The target is a bacterial DUF1330 domain-containing protein: MAAYIILIREKLRDEEAMARYAKAAGDARGDHQITPLAFYGKHEVTEGADADGVVILSFPSMPEAKAWYDSPAYKEARAHRYQAADYRVIFVEGV

Our starting binder is a nanobody: QVQLVESGGGLVQAGGSLRLSCAASGRSVGLLSMGWYRQAPGKQRELVAAIALGGSTKYGDFVKGRFTISRGNAKNTVYLQMNSLSVEDTAVYYCAAAAWGASPSTYPFEEAYNYWGQGTQVTVSS

This is the structural model for those sequences.
Amino acid sequence: MAAYIILIREKLRDEEAMARYAKAAGDARGDHQITPLAFYGKHEVTEGADADGVVILSFPSMPEAKAWYDSPAYKEARAHRYQAADYRVIFVEGV
Amino acid sequence: QVQLVESGGGLVQAGGSLRLSCAASGRSVGLLSMGWYRQAPGKQRELVAAIALGGSTKYGDFVKGRFTISRGNAKNTVYLQMNSLSVEDTAVYYCAAAAWGASPSTYPFEEAYNYWGQGTQVTVSS
Repeated sequence: MAAYIILIREKLRDEEAMARYAKAAGDARGDHQITPLAFYGKHEVTEGADADGVVILSFPSMPEAKAWYDSPAYKEARAHRYQAADYRVIFVEGV
Repeated sequence: QVQLVESGGGLVQAGGSLRLSCAASGRSVGLLSMGWYRQAPGKQRELVAAIALGGSTKYGDFVKGRFTISRGNAKNTVYLQMNSLSVEDTAVYYCAAAAWGASPSTYPFEEAYNYWGQGTQVTVSS
């Protein structure tokens, strides 16, 4: 059963830190099976809180999604993301 | 691991055209955000053009409609068509790629890019 990670960027604070995150996250891909379904594409907030960008990643399973998110390499990348911006990060099981 | 190899540079007269190619290996160009940067002697490297995962493009202000970035998935290659060249366009042109896609807010920062080519020289004579 596929799993999804939805990353909603609510506020960008530091563009240079965001660039460091982008590179570090790219380096953290490794052998993880990640399919980007949306990657900061054009979006519209119709209801609810504003969002300045959205990423949707697909994984073959919830354990594989968590394995990437909790990997040492992504933990290092994630520190840059925390410095750069405010996000909501949601794991959701697919059908 | 992704490798990028630029080609198509050379000597061209002012007003002329060149087409640069960036051949990628190790991953499809359809899964990379790609960009062209240039560096003239004594100057900082600057963004020329970028193309995002979804196909959106961005150009440096100096381009003024003269250059076009495009993606050729069949040959796993990204192109830069350069028209109306002037002596100010003389530089080494580098291809770069970001594995997770550089967003508009990160395109100016070299730090966002995971992979870089060796560069190809473009020389515009008057």

The site centres on a helical stretch of the target from E15 to R29, with nearby strand and loop residues such as R9, F39, Y40 and D52. The nanobody covers it mainly with CDR3, whose W100 lies among target residues including A25, R29 and F39. Numbering is sequential along each chain, with no antibody scheme. Every structure and binding effect we discuss comes from computation, and none from experiment.

## G101K/N114S

We begin with G101K/N114S on the binder, and computed binding goes down sharply. In the starting design, our baseline, G101 grazes target F39, while N114 hydrogen-bonds to target D27 and the backbone of K23. Serine may be too short to keep those bonds, and lysine may crowd the loop, but the candidate cannot be placed reliably enough to tell.

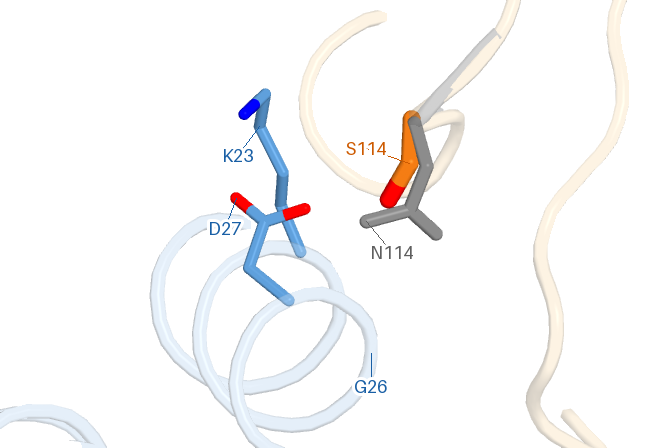
N114S overlaid on the baseline pose near target K23, G26 and D27, with the old side chain gray, the new one orange and the target blue. Here and below, any dashes link polar atoms that lie close in one sampled model; the discussion ignores those that don't recur across predictions.

## G101V/F109L/A112Y/Y113G

Next comes G101V/F109L/A112Y/Y113G, a large predicted loss. In the baseline, binder F109 and A112 both rest against target A19, and Y113 brushes target K23. A tyrosine may not fit where alanine sits so near the helix, though with four replacements and an uncertain binding geometry, that remains a guess.

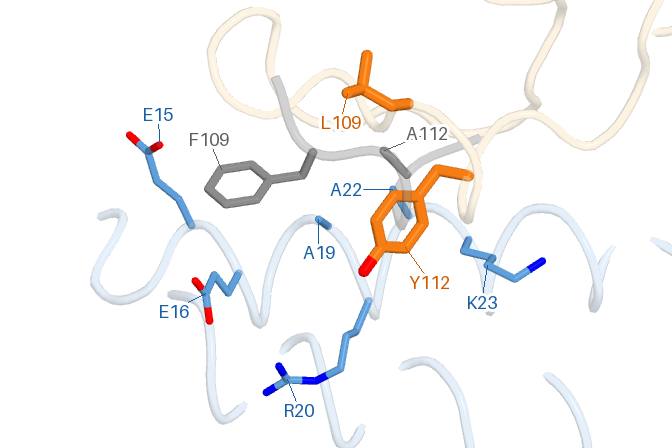
A112Y and F109L beside target E15, E16, A19 and K23.

## G30S/T106I/Y107F

With G30S/T106I/Y107F, predicted binding is much weaker. Of the original residues, only T106 has a persistent contact, against target M18 and A19. The candidate has no dependable placement, and the old contacts do not explain the loss.

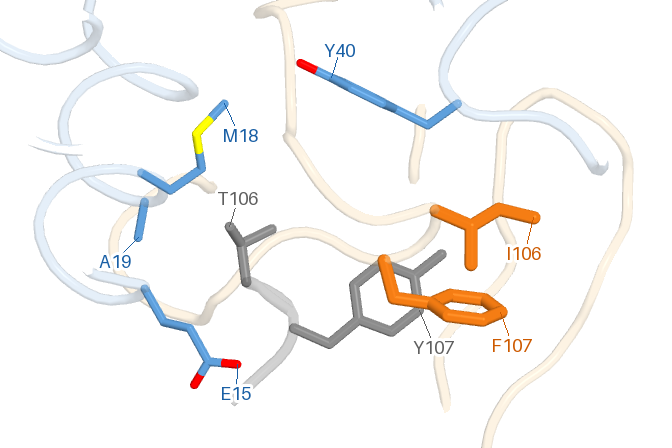
T106I and Y107F overlaid on the baseline pose, with target E15, M18, A19 and Y40.

## A99Q/S105D/F109P/N114R

The combination A99Q/S105D/F109P/N114R is predicted to destabilize the complex severely. Its own contacts are uncertain, so we reason from the baseline. S105D would put an acid beside target E15, F109P removes a ring from the helix surface, and A99Q and N114R bring longer side chains toward target G26 and D27. Any of these could contribute.

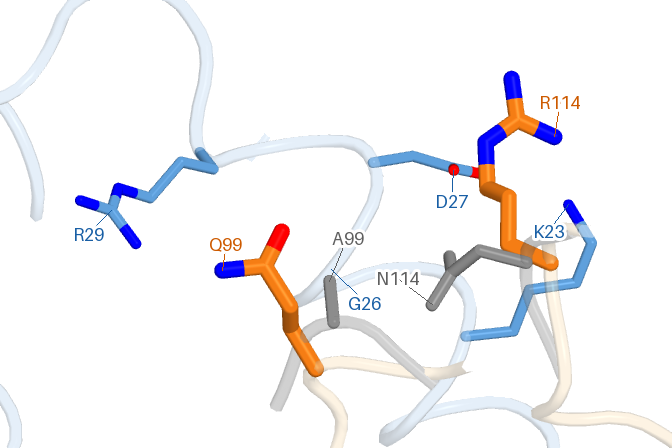
N114R and A99Q overlaid on the baseline pose, with target K23, G26, D27 and R29.

## E111D/N114L

For E111D/N114L, computed binding goes down. Binder E111 lies near the similarly charged target E16, and aspartate keeps that charge. Leucine is about the size of N114 but lacks the amide that bonds to target K23 and D27. That is a plausible cost, although no trustworthy pose is available to confirm it.

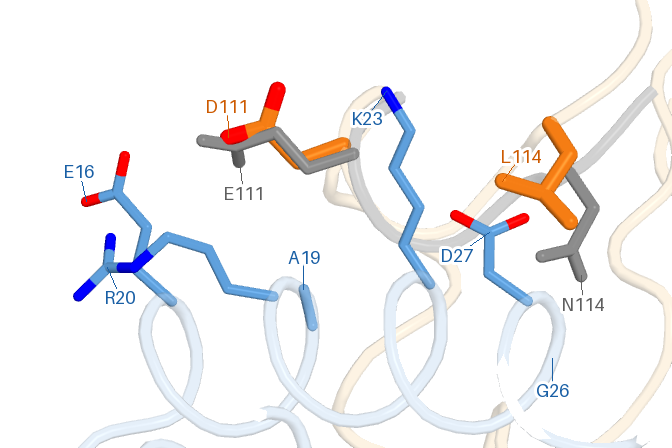
N114L and E111D with target E16, R20, K23 and D27.

## F109Y

The single replacement F109Y gives a predicted gain. The ring still lies against target E15, E16 and A19, and its new hydroxyl hydrogen-bonds to E15. Elsewhere, binder L53 picks up target P36, and W100 reaches target A22. The likely benefit is a polar bond added with no sacrifice of packing. This candidate becomes the baseline.

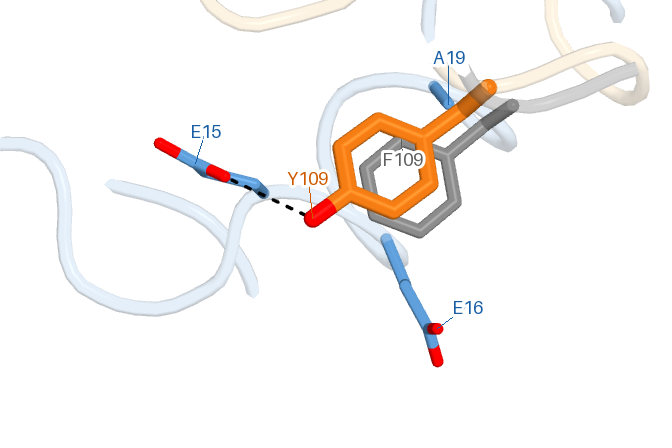
F109Y beside target E15, E16 and A19.

## A99L/S103D/S105R

Adding A99L/S103D/S105R makes predicted binding stronger. L99 keeps alanine's contact with target G26. D103 stays against target Y40, as serine does, and adds a salt bridge to target R9. Where S105 simply touches target E15, R105 forms salt bridges with E15 and D52 and lies along L12 and R9.

Arginine near target R9 risks repulsion, which the neighbouring acids may offset. Matching charges seem a good explanation, although no replacement is tested alone. We carry all three forward.

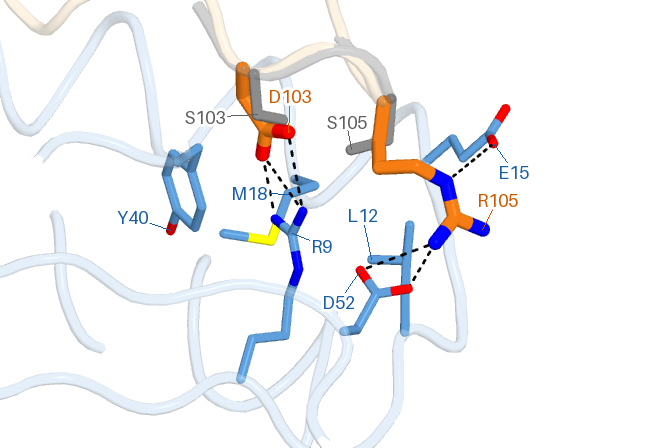
S105R and S103D among target R9, L12, E15, Y40 and D52.

## L99N/A102L

L99N/A102L is predicted to stabilize the complex. Like leucine, N99 sits against target G26, but it also hydrogen-bonds to that residue's backbone, while its own backbone bonds to target R29. Glycine leaves the main chain accessible, which may suit a small amide.

Binder position 102 goes from no lasting contact to a light brush with target F39 and Y40. Binder L31 and W100 lose contact with target P36 and W68, respectively. Both replacements enter the baseline, with their separate shares unknown.

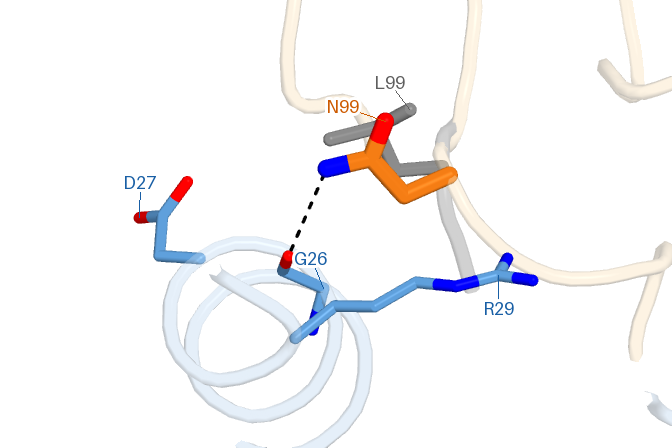
L99N beside target G26, D27 and R29.

## P104V

Now P104V, alone, and computed binding goes down. The proline leans on target Y40, whereas valine finds no stable partner. Next door, binder R105 loses its salt bridge to target E15 and its packing against R9. Proline restricts the backbone, so it may help hold this part of CDR3 in shape.

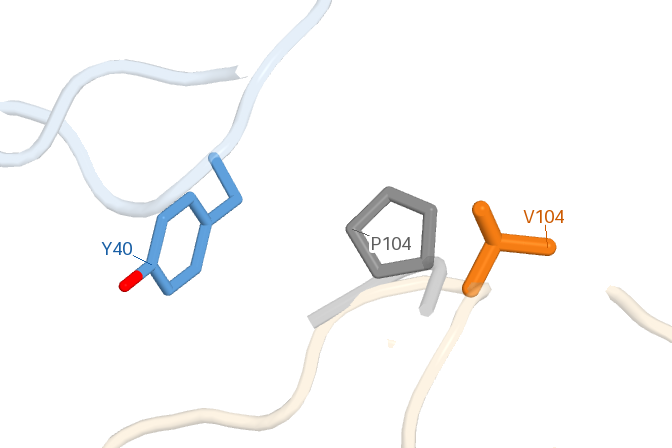
P104V near target Y40.

## D103P/Y109K

D103P/Y109K brings a large predicted loss. P103 touches target M18, A22 and Y40, but gives up the salt bridge to R9. K109 retains only target A19, losing tyrosine's contacts with E15 and E16. Notice that placing a lysine near acids does not guarantee a salt bridge. The new nonpolar contacts apparently cannot make up for what is removed.

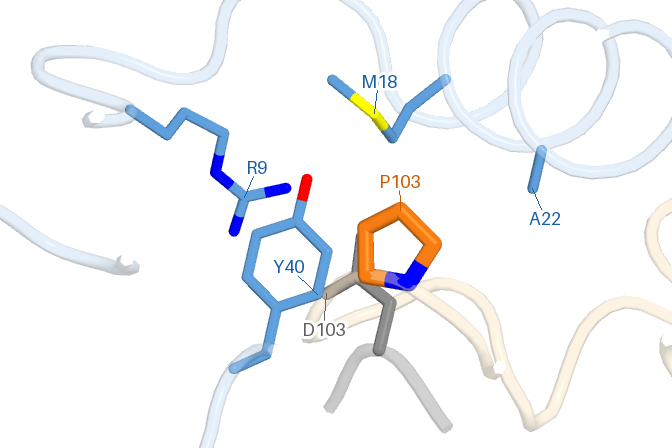
D103P with target R9, M18, A22 and Y40.

## N99H/G101V

Predicted binding is far weaker with N99H/G101V. Histidine remains against target G26 but lacks asparagine's hydrogen bonds to G26 and R29. V101 makes fuller contact with target F39 than glycine does, yet binder W100, P104 and R105 each lose some packing. This suggests that added bulk at one or both positions shifts the loop.

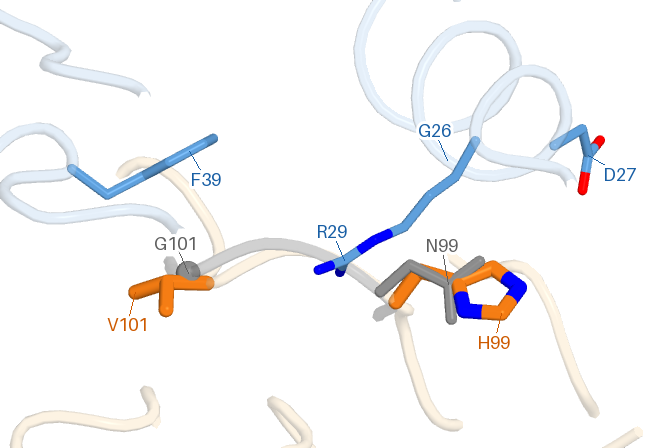
N99H and G101V with target G26, D27, R29 and F39.

## G101S/Y113N

The candidate G101S/Y113N is predicted to destabilize the complex. Serine also settles against target F39, and again binder P104 comes away from target Y40. Position 113 only skims target K23 with either side chain. The recurring change at P104 hints that the loop needs glycine's small size or backbone freedom at 101, though Y113N may contribute too.

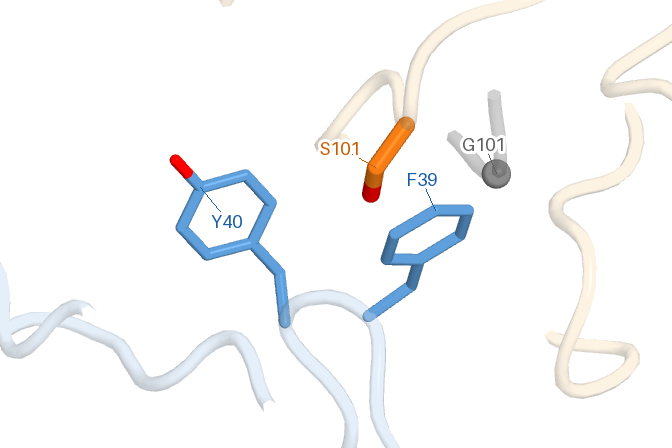
G101S near target F39 and Y40.

## L102I

With L102I, computed binding goes down. Leucine lightly touches target F39 and Y40, while isoleucine grazes only F39. Such marginal contacts hardly explain the result. Isoleucine branches closer to the backbone, which might suit this loop less well.

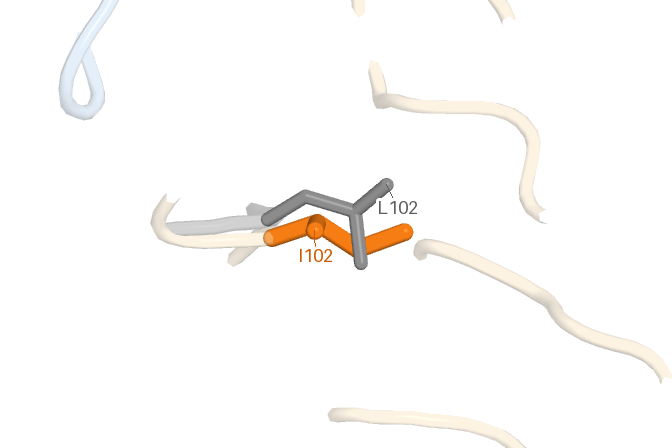
L102I, with no target residue close enough to be drawn.

## S28P/A98S/T106I/Y109L

S28P/A98S/T106I/Y109L yields a predicted gain. Binder positions 28 and 98 make no persistent target contact before or after. I106 keeps threonine's contacts with target M18 and A19 and adds E15. L109 stays on target E15 and A19 but gives up the hydrogen bond and the contact with E16. Meanwhile, binder W100 trades target I34 for Y21 and A22, L53 regains target F39, and P104 leaves target Y40.

Better nonpolar packing or a better-set loop could be responsible. We have already seen I106 and L109 in candidates with large predicted losses, so a group's result does not settle the value of each member. All four replacements join the baseline.

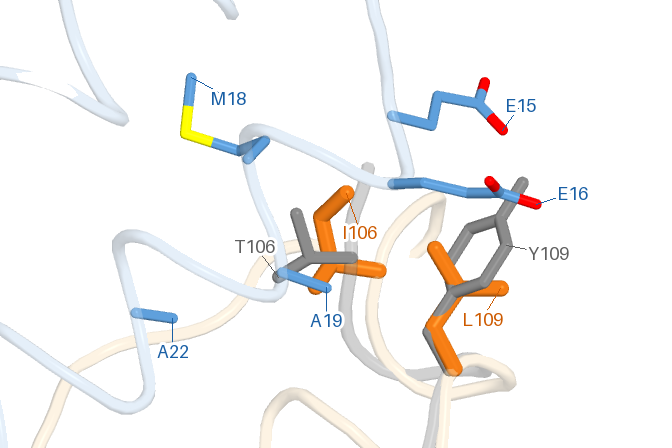
T106I and Y109L along target E15, E16, M18, A19 and A22.

## L53W/N114E

For L53W/N114E, predicted binding is weaker. In CDR2, tryptophan extends leucine's contact with target F39 to R29, I34 and P36. E114, however, loses the hydrogen bond to target K23 and brings a negative charge beside D27, even as it bonds to that residue's backbone. Binder N99 also loses its bond to target G26, and W100 sheds some packing. Repulsion, crowding or both may outweigh the broader contact.

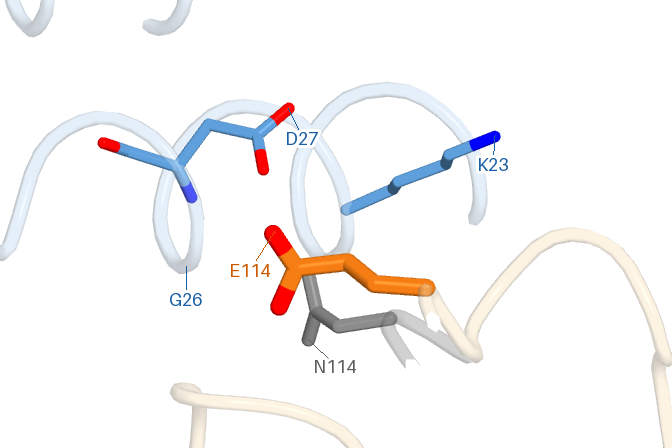
N114E beside target K23, G26 and D27.

## L109Y/E111K

L109Y/E111K leaves computed binding about the same. Tyrosine recovers its hydrogen bond to target E15 and its contact with E16. Where E111 rests on target A19, K111 forms a salt bridge with E16 but also approaches the positive R20. Those effects may cancel, and exposed polar bonds must also compete with water. We keep the baseline.

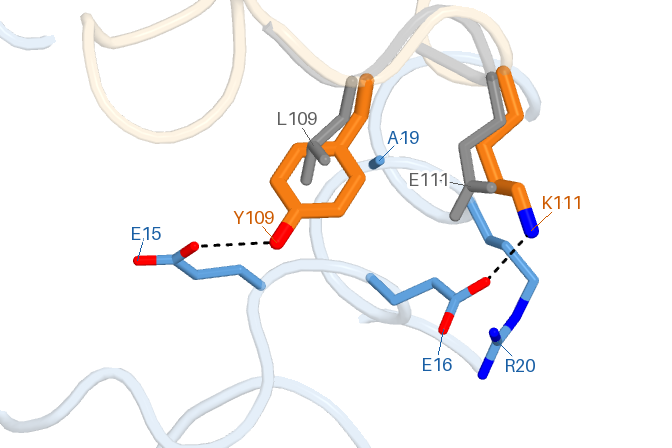
L109Y and E111K with target E15, E16, A19 and R20.

## P28S/N99A/L109P

With P28S/N99A/L109P, computed binding goes down steeply. Position 28 stays clear of the target either way. A99 loses asparagine's hold on target G26 and R29, and P109 keeps target A19 but leaves E15. Binder R105 and I106 also lose packing, so the missing hydrogen bonds may be compounded by a proline that distorts the loop.

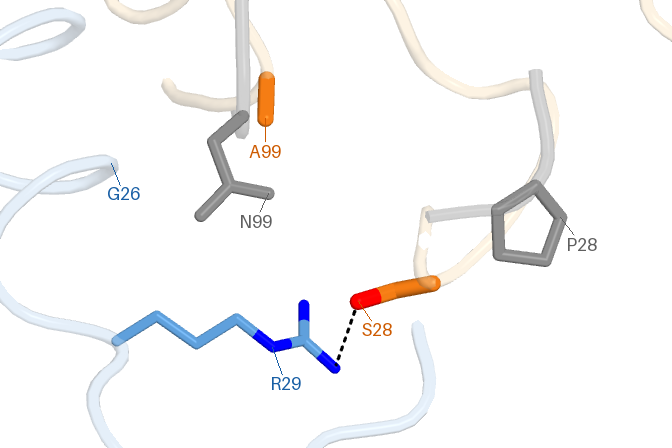
N99A and P28S with target G26 and R29.

## The resulting design

The best design carries S28P/A98S/A99N/A102L/S103D/S105R/T106I/F109L, and its predicted binding is far stronger than at the start, with a confidently modelled interface.

Its sequence is: QVQLVESGGGLVQAGGSLRLSCAASGRPVGLLSMGWYRQAPGKQRELVAAIALGGSTKYGDFVKGRFTISRGNAKNTVYLQMNSLSVEDTAVYYCAASNWGLDPRIYPLEEAYNYWGQGTQVTVSS

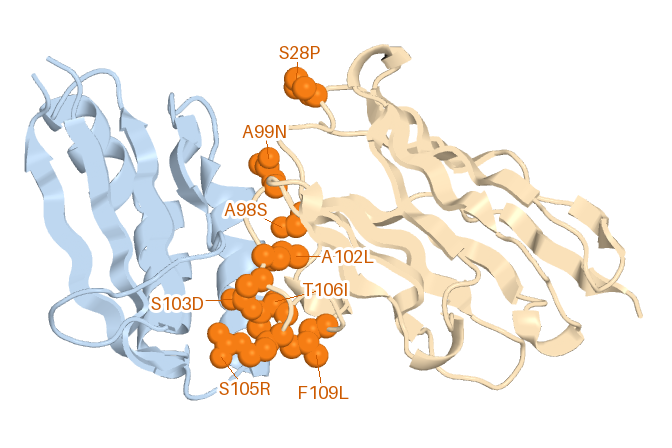
The whole complex, with the target pale blue, the binder pale orange and the side chains that differ from the start as orange spheres.

So what does this target want? The predictions favor a CDR3 with a large aromatic, W100, set among target Y21, A22, A25, R29, F39 and W68, although that tryptophan is never varied. They favor small amides at binder 99 and 114, bonding to the target from K23 to R29. They also favor an acid at 103 facing target R9, and arginine at 105 reaching target D52. Along target E15 to A19, the preferred surface is largely nonpolar, with isoleucine at 106 and leucine or tyrosine at 109.

Within the loop, the predictions favor keeping L102 and P104, where single replacements weaken computed binding. They also argue against replacing G101 or N114, or putting proline at 103 or 109, though that evidence comes only from combined replacements. Above all, they discourage adding a contact at the expense of the hydrogen bonds and packing around it.